The target is the IIA component of a glucose-family phosphotransferase system (PTS) from Lactobacillales, a protein that relays phosphate during sugar uptake. Its site combines strands, loops and helices, with hydrophobic side chains lying among histidines and acidic residues.

Target sequence: MGLFDFLKGKDKNSSQETKEGKVYSPVNGKLVAIDEVADPVFSQKMMGDGFAVIPTDGDIYSPVDGKVMSVFPTKHAVGIAMDNGVEVLVHMGLDTVELEGKPFTTTVTEGQEVTKDTKISTVDLEALAAAEKDNAMVVVFTNMDKVGSFDMIDSGSTVTAAGDIGSVTAK

Starting design, a 67-residue helical minibinder: MTAQERFYISEKEREKNLEEEIEILEKQGDKSPRYISLKKELRRTRYYIELKEKLSPNMEKYLKENQ

In silico complex, binder last:
Amino acid sequence: MGLFDFLKGKDKNSSQETKEGKVYSPVNGKLVAIDEVADPVFSQKMMGDGFAVIPTDGDIYSPVDGKVMSVFPTKHAVGIAMDNGVEVLVHMGLDTVELEGKPFTTTVTEGQEVTKDTKISTVDLEALAAAEKDNAMVVVFTNMDKVGSFDMIDSGSTVTAAGDIGSVTAK
Amino acid sequence: MTAQERFYISEKEREKNLEEEIEILEKQGDKSPRYISLKKELRRTRYYIELKEKLSPNMEKYLKENQ
């Protein structure tokens, strides 16, 4: 009953334009391709396509404009829903769930509207290093059945928080 | 079936197999490096299952209906 807009079909150009969502770096650092991440589950895209940034500092921002749909109890990961229906996971460091939240100070809550300029976490990078954890900040699109394409700038670039990475277009 | 859906099914199967093997070792009092390694693997497997379920809350229901 609620999809009369779809059945009418008259705003296809508008729908096409709203399907593209901009993607930004969550942190200052070095951009790496998802297949370069040192965890096979991420690098083989089992959690979705995406990218990572090897951070130079621990101030983490939303990689997209959207709404926070989850903050994990151990605070190492945040889920964000984009307006185009793409769901994004920000996973801070590798194997960091076992640190039980200690390195992470969450600065958002579920339901909060966020933009590329909204800080979502402060991460104690020295604590990650002391625990011998990889500090890659991973961004993946977790509902790939809704993703038509993801385009990003070349890996290896130095990027800044809120800097342009590319775009993800919903199907 | 997508790669992400196949991954979720395989991790659920892996979880079950690890639980069964670990239970056998625990009944034997086994504290070997193999036992420790399997416990670590189970924790990691359960984490990825929980991650998929939290981000896709209907995944388990969908897969049950399509088994």
């Amino acid at each position: 009953m609620g999809l009369f807009d779809f059945l009418k079909g008259k705003d296809k150009n508008s729908s096409q334009e709203t399907k593209e969502g901009k993607v930004y770096s969550p942190v200052n650092g070095k951009l790496v391709a998802i297949d370069e991440v040192a965890d096979p589950v991420f690098s083989q895209k089992m959690m979705g396509d995406g990218f990572a940034v090897i951070p130079t500092d621990g101030d983490i921002y939303s990689p997209v404009d959207g709404k926070v749909m989850s903050v994990f109890p151990t605070k190492h990961a945040v889920g964000i829903a984009m307006d185009n229906g793409v769901e994004v996971l920000v996973h801070m460091g590798l194997d960091t769930v076992e640190l039980e939240g200690k390195p992470f100070t969450t600065t958002v809550t579920e339901g909060q509207e966020v933009t590329k300029d909204t800080k979502i976490s402060t991460v104690d990078l020295e604590a990650l290093a002391a625990a011998e954890k990889d500090n890659a900040m991973v961004v993946v699109f977790t509902n790939m059945d809704k993703v038509g394409s993801f385009d990003m700038i070349d890996s290896g670039s130095t990027v800044t928080a809120a800097g342009d990475i590319g775009s993800v277009t919903a199907k | 079936m997508t790669a992400q859906e196949r991954f979720y099914i395989s991790e659920k199967e892996r979880e079950k197999n690890l639980e069964e093997e670990i239970e056998i070792l625990e009944k034997q009092g086994d504290k070997s490096p193999r036992y420790i390694s399997l416990k670590k693997e189970l924790r990691r497997t359960r984490y990825y299952i929980e991650l998929k379920e939290k981000l896709s809350p209907n995944m388990e229901k969908y897969l049950k209906e399509n088994q």

All structures and binding outcomes here are computed predictions, and none is measured in an assay. Each variant is compared with the parent, the best design so far. Edited residues belong to the binder, and the partners they touch belong to the target.

## Variant 1

The edits are Gln4Ser + Phe7Tyr + Arg44Lys + Tyr48Arg. Gln4 hydrogen-bonds to the target's backbone at Met47, Thr142 and Met144. Phe7 lies against Val41 and Met46, Arg44 forms salt bridges with Asp39 and Asp95, and Tyr48 touches Val41 and bonds to Asp39.

After these edits, the binder is predicted to hold the target more loosely than the parent does. No reliable pose emerges, so the cost cannot be divided among the four.

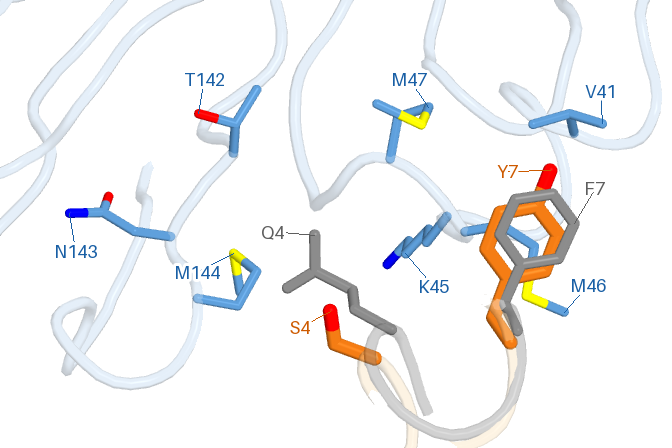
Gln4Ser and Phe7Tyr on the parent's pose near target Val41, Met46 and Met47, with old side chains gray, new ones orange and target residues blue. In every panel, a dashed line is a polar contact in that particular model; the text goes by what most predictions agree on, which may be fewer bonds.

## Variant 2

Gln4Thr + Tyr47Asp + Leu51Gly + Leu63Tyr alters all three helices. Besides Gln4's backbone bonds, it affects Tyr47's hydrogen bonds to target His76 and His91, and Leu51's packing against Met47, Phe72 and Leu89. Leu63 has no steady partner.

Against the parent, predicted binding is weaker. The placement is uncertain; threonine may be too short to replace Gln4, and glycine may loosen helix 2.

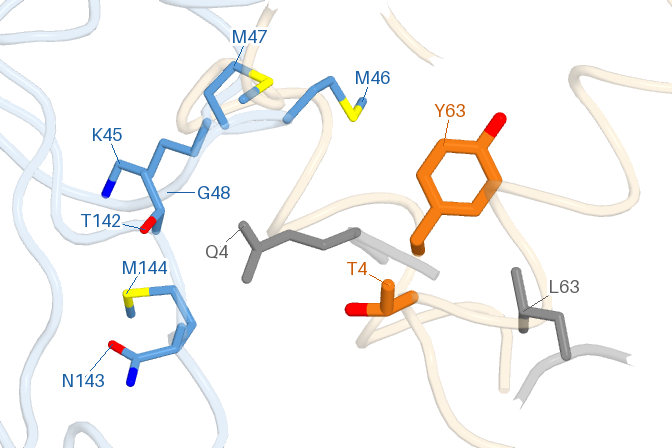
Gln4Thr and Leu63Tyr on the parent's pose, with target Met47, Thr142 and Met144.

## Variant 3

Tyr47Asp + Lys54Arg changes helix 2, where Tyr47 bonds to both target histidines and rests against Val97, and Lys54 lies on Phe72.

The binder is now predicted to bind more readily, and this variant becomes the parent. Asp47 keeps the tyrosine's contacts, Arg54 adds Pro73, and the binder's Arg43 gains a salt bridge to Glu100. A carboxylate plausibly suits the histidine pair, though either edit could supply the gain. Aspartate alone evidently does not account for variant 2.

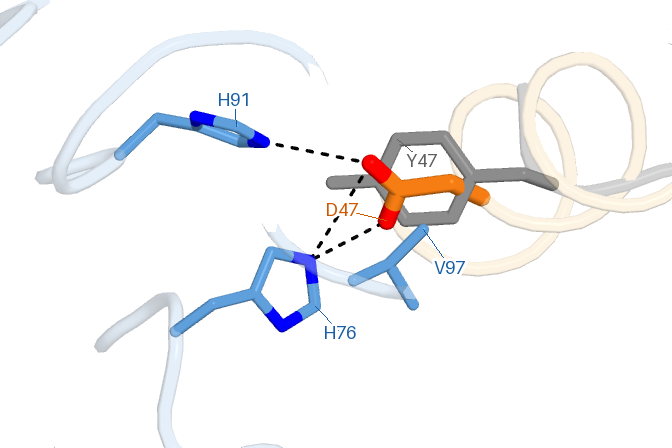
Tyr47Asp beside target His76, His91 and Val97.

## Variant 4

The edits are Phe7Met + Arg43Asn + Asp47Leu + Tyr48Phe. Phe7 covers target Val41 and Met46, Arg43 pairs with Glu100, Asp47 bonds to the histidines, and Tyr48 to Asp39.

The complex shows greatly impaired predicted binding and no dependable pose. Leucine and phenylalanine cannot make the old side-chain hydrogen bonds, and asparagine lacks arginine's charge, so several polar links probably go together.

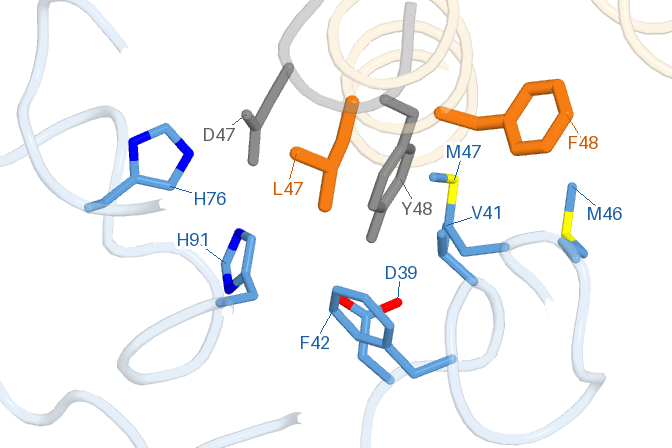
Tyr48Phe and Asp47Leu near target Asp39, Val41, His76 and His91.

## Variant 5

In Ala3Lys + Leu51Ser + Lys52Leu, the old alanine has no steady partner. Leu51 touches target Met47, Phe72, Leu89 and His91, while Lys52 touches Met47.

Carrying these edits, the binder forms a much stronger predicted interaction, making this the new parent. Lys3 bonds to the backbone of target Gln44 and lies along Met46. Ser51 keeps Phe72 and Leu89, and Leu52 keeps Met47, which the binder's Gln4, Phe7 and Tyr48 now also pack against. The smaller serine and hydrophobic leucine may let the binder close around this methionine, but no edit is isolated.

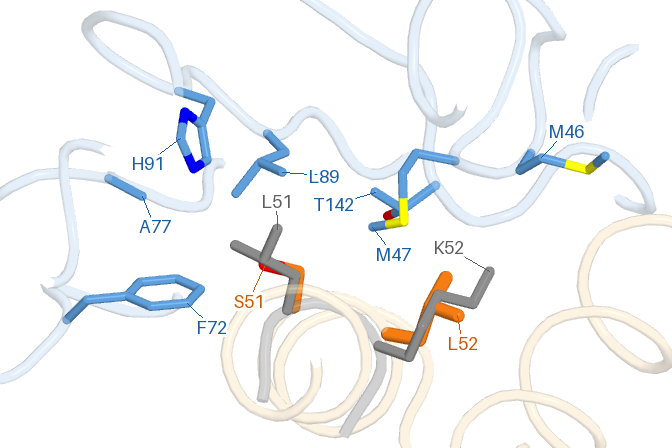
Leu51Ser and Lys52Leu near target Met47, Phe72 and Leu89.

## Variant 6

Glu20Lys + Ile36Lys replaces residues in helices 1 and 2 that have no steady target contact.

The edits leave the binder about as sticky as before in the prediction, and the parent stays. Neither lysine finds a partner, although the binder's Lys40 loses touch with Glu98. Positive charge away from the interface seems to bring nothing.

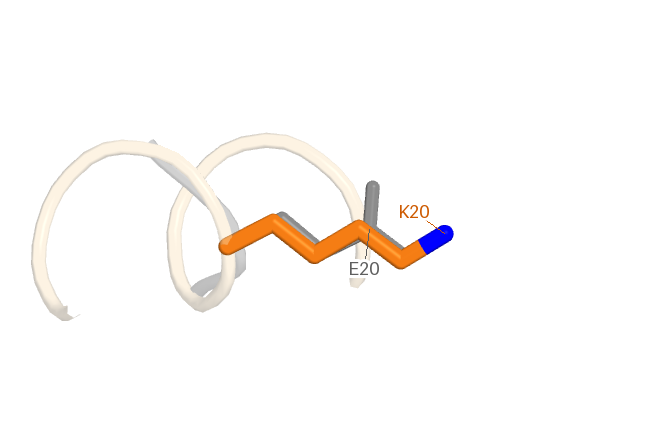
Glu20Lys, with no target residue close enough to draw.

## Variant 7

The edits are Lys3Arg + Arg44Met + Leu52Ile + Arg54Lys. Lys3 bonds to target Gln44, Arg44 pairs with Asp95, Leu52 touches Met47, and Arg54 bonds to Ser70 and lies on Phe72.

The binder is expected to hold on more loosely than the parent. Arg3 bonds to Lys45 and Asp145 instead, and Ile52 keeps Met47. The binder's Met44 cannot form a salt bridge, though its Arg43 picks one up with Asp95. Lys54 drops the Ser70 bond and the unedited Gln4 loses two backbone bonds; these losses may outweigh the gains.

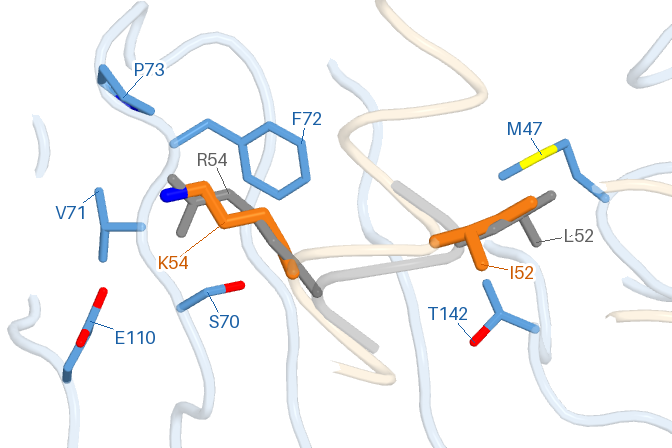
Arg54Lys and Leu52Ile near target Met47, Ser70 and Phe72.

## Variant 8

Glu53Ser + Leu55Met + Ser56Asn + Met59Phe surrounds the loop after helix 2. Leu55 touches target Gly79, Leu89 and Thr142, and Ser56 bonds to Thr142's backbone. Glu53 and Met59 have no steady partners.

Predicted binding is stronger than the parent's, and all four edits carry forward. Met55 reaches Met69, Gly79, Ile80 and Glu87, and the binder's Arg54 gains a salt bridge to Glu110. Ser53 makes no steady contact, while Asn56 and Phe59 only graze the target. Flexible methionine may fit the strands well enough to help offset the lost serine bond.

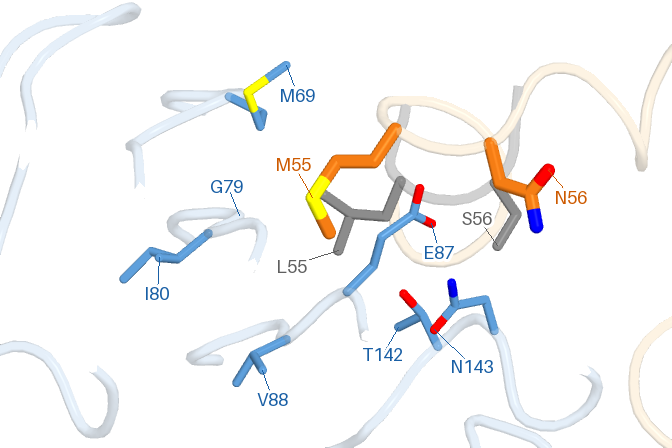
Leu55Met and Ser56Asn near target Met69, Gly79, Ile80 and Glu87.

## Variant 9

The edits are Lys3His + Arg43Met + Asp47Val + Met55Lys. The old residues meet, respectively, target Gln44 and Met46, Glu98, the histidine pair, and the strand patch around Ile80.

The binder is now predicted to bind far less readily, with no trustworthy pose. Valine cannot bond to the histidines, and lysine brings charge to a largely nonpolar patch; either could contribute.

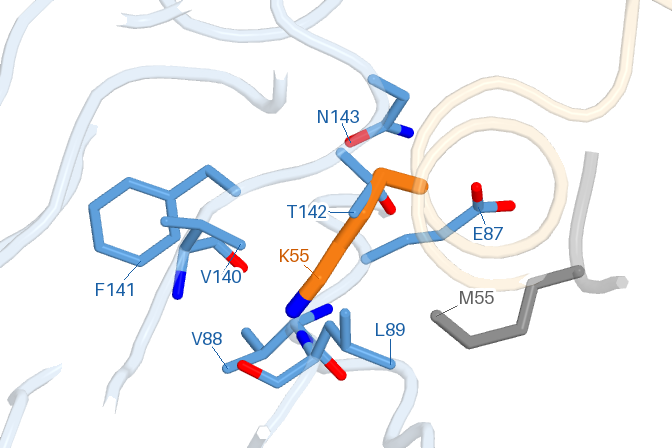
Met55Lys on the parent's pose near target Glu87, Leu89 and Thr142.

## Variant 10

Gln4Ser + Arg44Gly + Leu52Val + Phe59Leu shrinks four side chains. Gln4 makes three backbone bonds, Arg44 pairs with target Asp95, Leu52 touches Met47, and Phe59 brushes Thr142.

The complex shows severely impaired predicted binding. Only Val52 keeps its partner, and the binder's Lys3 also lets go. Serine and glycine presumably cannot span the distances the longer residues bridge.

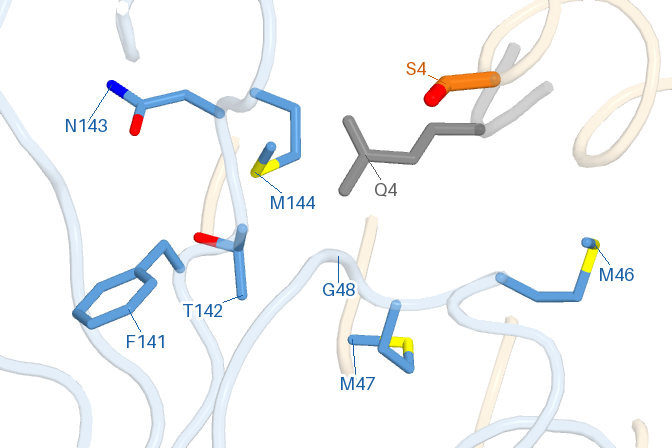
Gln4Ser near target Met47, Thr142 and Met144.

## Variant 11

The edits are Gln4Phe + Asp47Tyr + Tyr48Ile. The old residues hydrogen-bond, in turn, to the target's backbone, its histidines and Asp39.

The binder forms a far weaker predicted interaction than the parent, and its position is unresolved. Tyrosine at binder position 47 bonds to both histidines in the starting design, so the other two edits are likelier causes.

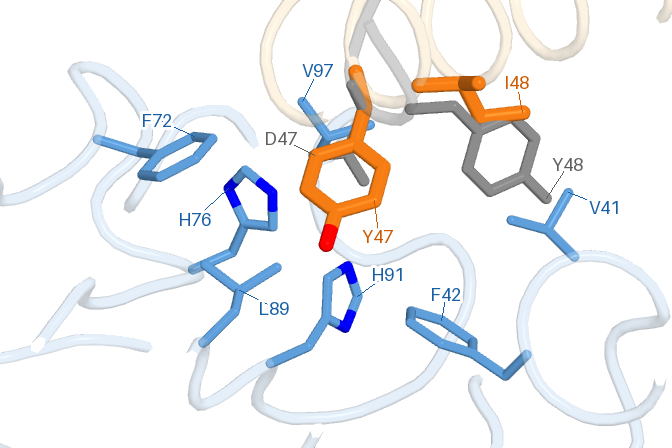
Asp47Tyr and Tyr48Ile near target Val41, His76 and His91.

## Variant 12

Lys40Tyr + Glu50Pro lies in helix 2, where Lys40 grazes target Glu98 and Glu50 rests on Phe72.

The edits render the binder much less sticky in the prediction. Tyr40 lies against Glu98, but Pro50 scarcely reaches Phe72, and the binder's Arg54 loses Ser70, Phe72 and Glu110. Proline lacks the backbone hydrogen a helix needs and probably distorts the turn leading to Arg54.

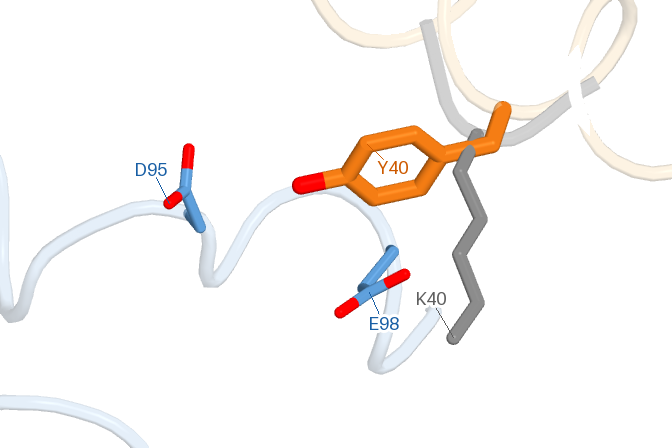
Lys40Tyr near target Asp95 and Glu98.

## Variant 13

The edits are Gln4Phe + Tyr48Ile + Arg54Lys. Gln4 bonds to the target's backbone, Tyr48 to Asp39, and Arg54 to Ser70 and Glu110.

The binder is predicted to hold on far more loosely than the parent, again without a reliable pose. Asp47 is intact this time, which strengthens the suspicion on the two edits shared with variant 11.

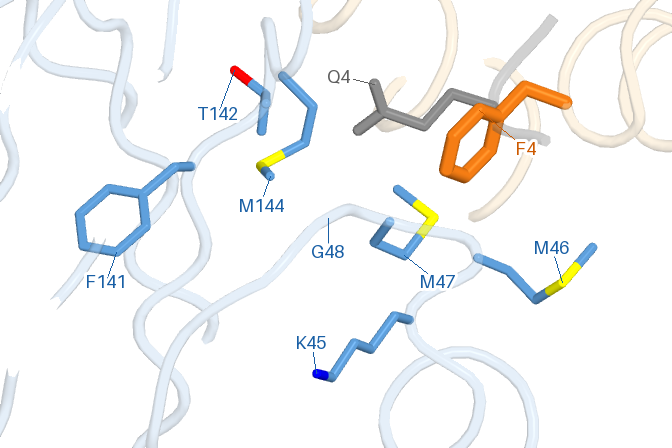
Gln4Phe near target Met47, Thr142 and Met144.

## Variant 14

Gln4Met + Glu50Lys replaces the backbone-binding glutamine and the glutamate resting on target Phe72.

Against the parent, predicted binding is much weaker. Met4 only packs against Met47, and Lys50 has no steady partner. Methionine approximates glutamine's size but lacks its amide, suggesting that filling the space is insufficient, although the charge reversal may also cost.

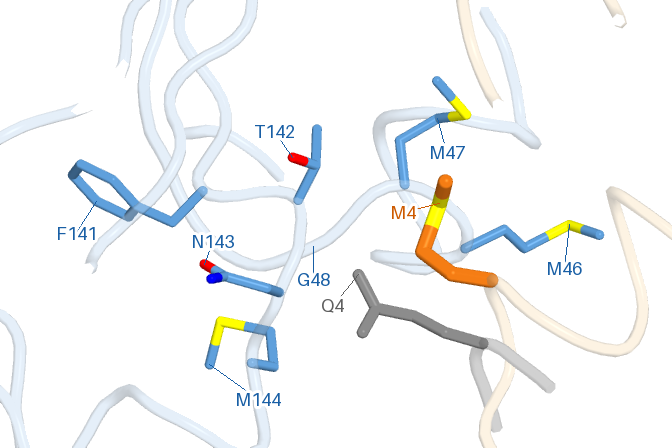
Gln4Met near target Met47, Thr142 and Met144.

## Variant 15

Gln4Leu + Phe59Val exchanges the same glutamine and a ring that lightly touches target Thr142.

The binder is now expected to bind far less readily. Leu4 just brushes Thr142, Val59 has no steady contact, and the binder's Lys3 and Phe7 lose contacts too. Since Phe59 is peripheral, the missing amide is the likelier cause, apparently loosening the start of helix 1.

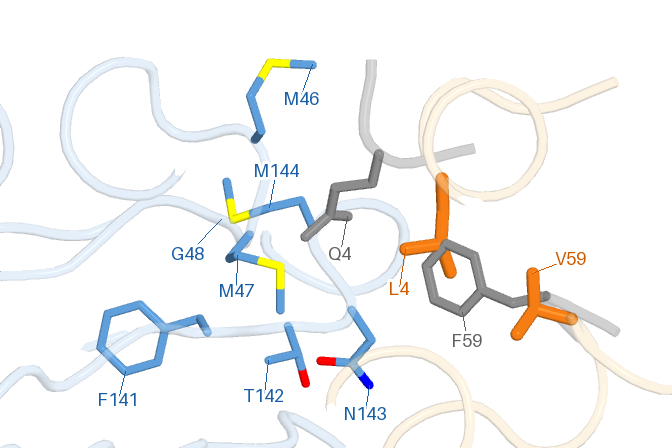
Gln4Leu and Phe59Val, with target Met47, Thr142 and Met144.

## Variant 16

The edits are Gln4Tyr + Arg44Asn + Ser51Ala + Met55Val. Gln4 bonds to the target's backbone, Arg44 pairs with Asp95, Ser51 skims the central patch around Phe72, and Met55 reaches Met69 and Ile80.

The complex shows sharply impaired predicted binding. With no credible pose, contacts cannot identify the cause, but an amide, a charge and a long hydrophobic side chain all disappear.

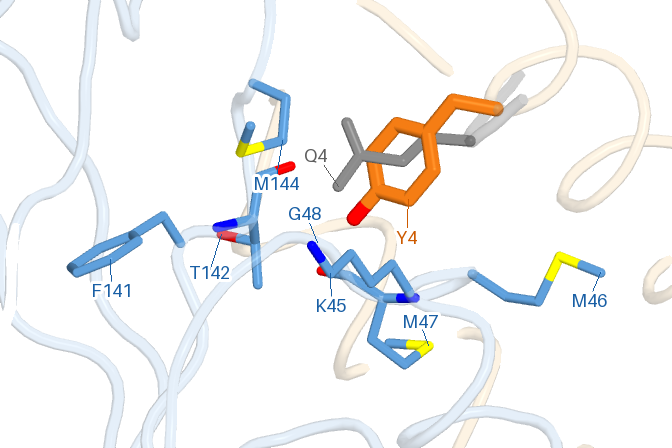
Gln4Tyr on the parent's pose near target Met47, Thr142 and Met144.

## Variant 17

In Gln4Ile + Glu23Asn + Ser51Ala, the glutamine makes its three bonds, the glutamate has no steady partner, and the serine lightly touches target Phe72 and its neighbors.

The binder forms a much weaker predicted interaction than the parent. Ile4 packs against Met47 and Met144 without hydrogen bonds, Asn23 stays free, Ala51 meets Phe72, and the binder's Arg54 loses Glu110. Packing again seems a poor substitute for the amide.

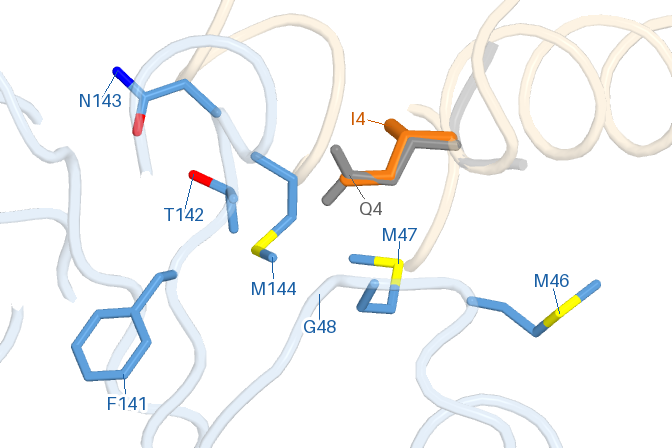
Gln4Ile near target Met47, Thr142 and Met144.

## Variant 18

The edits are Gln4Leu + Arg54His + Met55Ile + Phe59Gln. Gln4 holds the target's backbone, Arg54 links Ser70, Phe72 and Glu110, Met55 covers the strands, and Phe59 grazes Thr142.

The edits make the binder far less sticky in the prediction. Leu4 touches Met47 and Met144, His54 merely contacts Ser70, Ile55 trades Met69 and Ile80 for Leu89 and Thr142, and Gln59 is free. Lost polar links at both ends of the interface probably contribute.

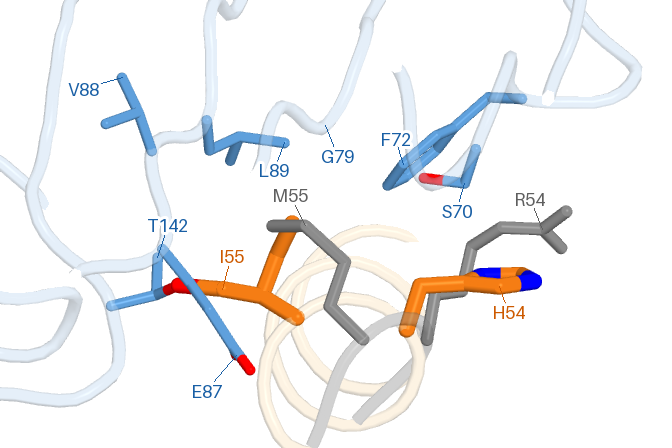
Met55Ile and Arg54His near target Ser70, Phe72, Gly79 and Leu89.

## What the target asks of a binder

The best design is variant 8, which also carries the edits of variants 3 and 5. It has a confidently modelled interface and is predicted to bind far better than the start.

Final sequence: MTKQERFYISEKEREKNLEEEIEILEKQGDKSPRYISLKKELRRTRDYIESLSRMNPNFEKYLKENQ

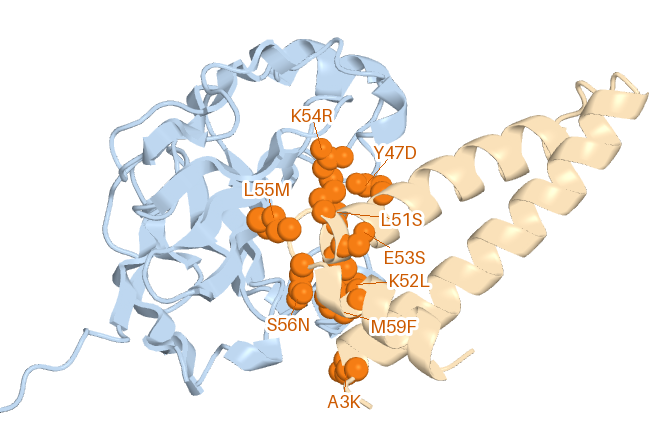
The final complex, with the target pale blue, the binder pale orange and side chains that differ from the start as orange spheres.

The predictions favor glutamine at binder position 4, bonding to the backbone of target Met47, Thr142 and Met144. Every variant replacing it fares worse, though always alongside other edits. They also favor a hydrophobic enclosure of target Met47 by the binder's Phe7, Tyr48 and Leu52, with a small serine at 51 and a flexible methionine at 55 over the strands.

Polar partners complete the favored interface. The binder's Asp47 faces His76 and His91, its Tyr48 hydroxyl meets Asp39, its Arg44 and Arg54 pair with Asp95 and Glu110, and its Lys3 reaches the backbone of Gln44. The predictions argue against trading these polar groups for purely hydrophobic ones and against proline within helix 2, and they show no benefit from adding lysines far from the site.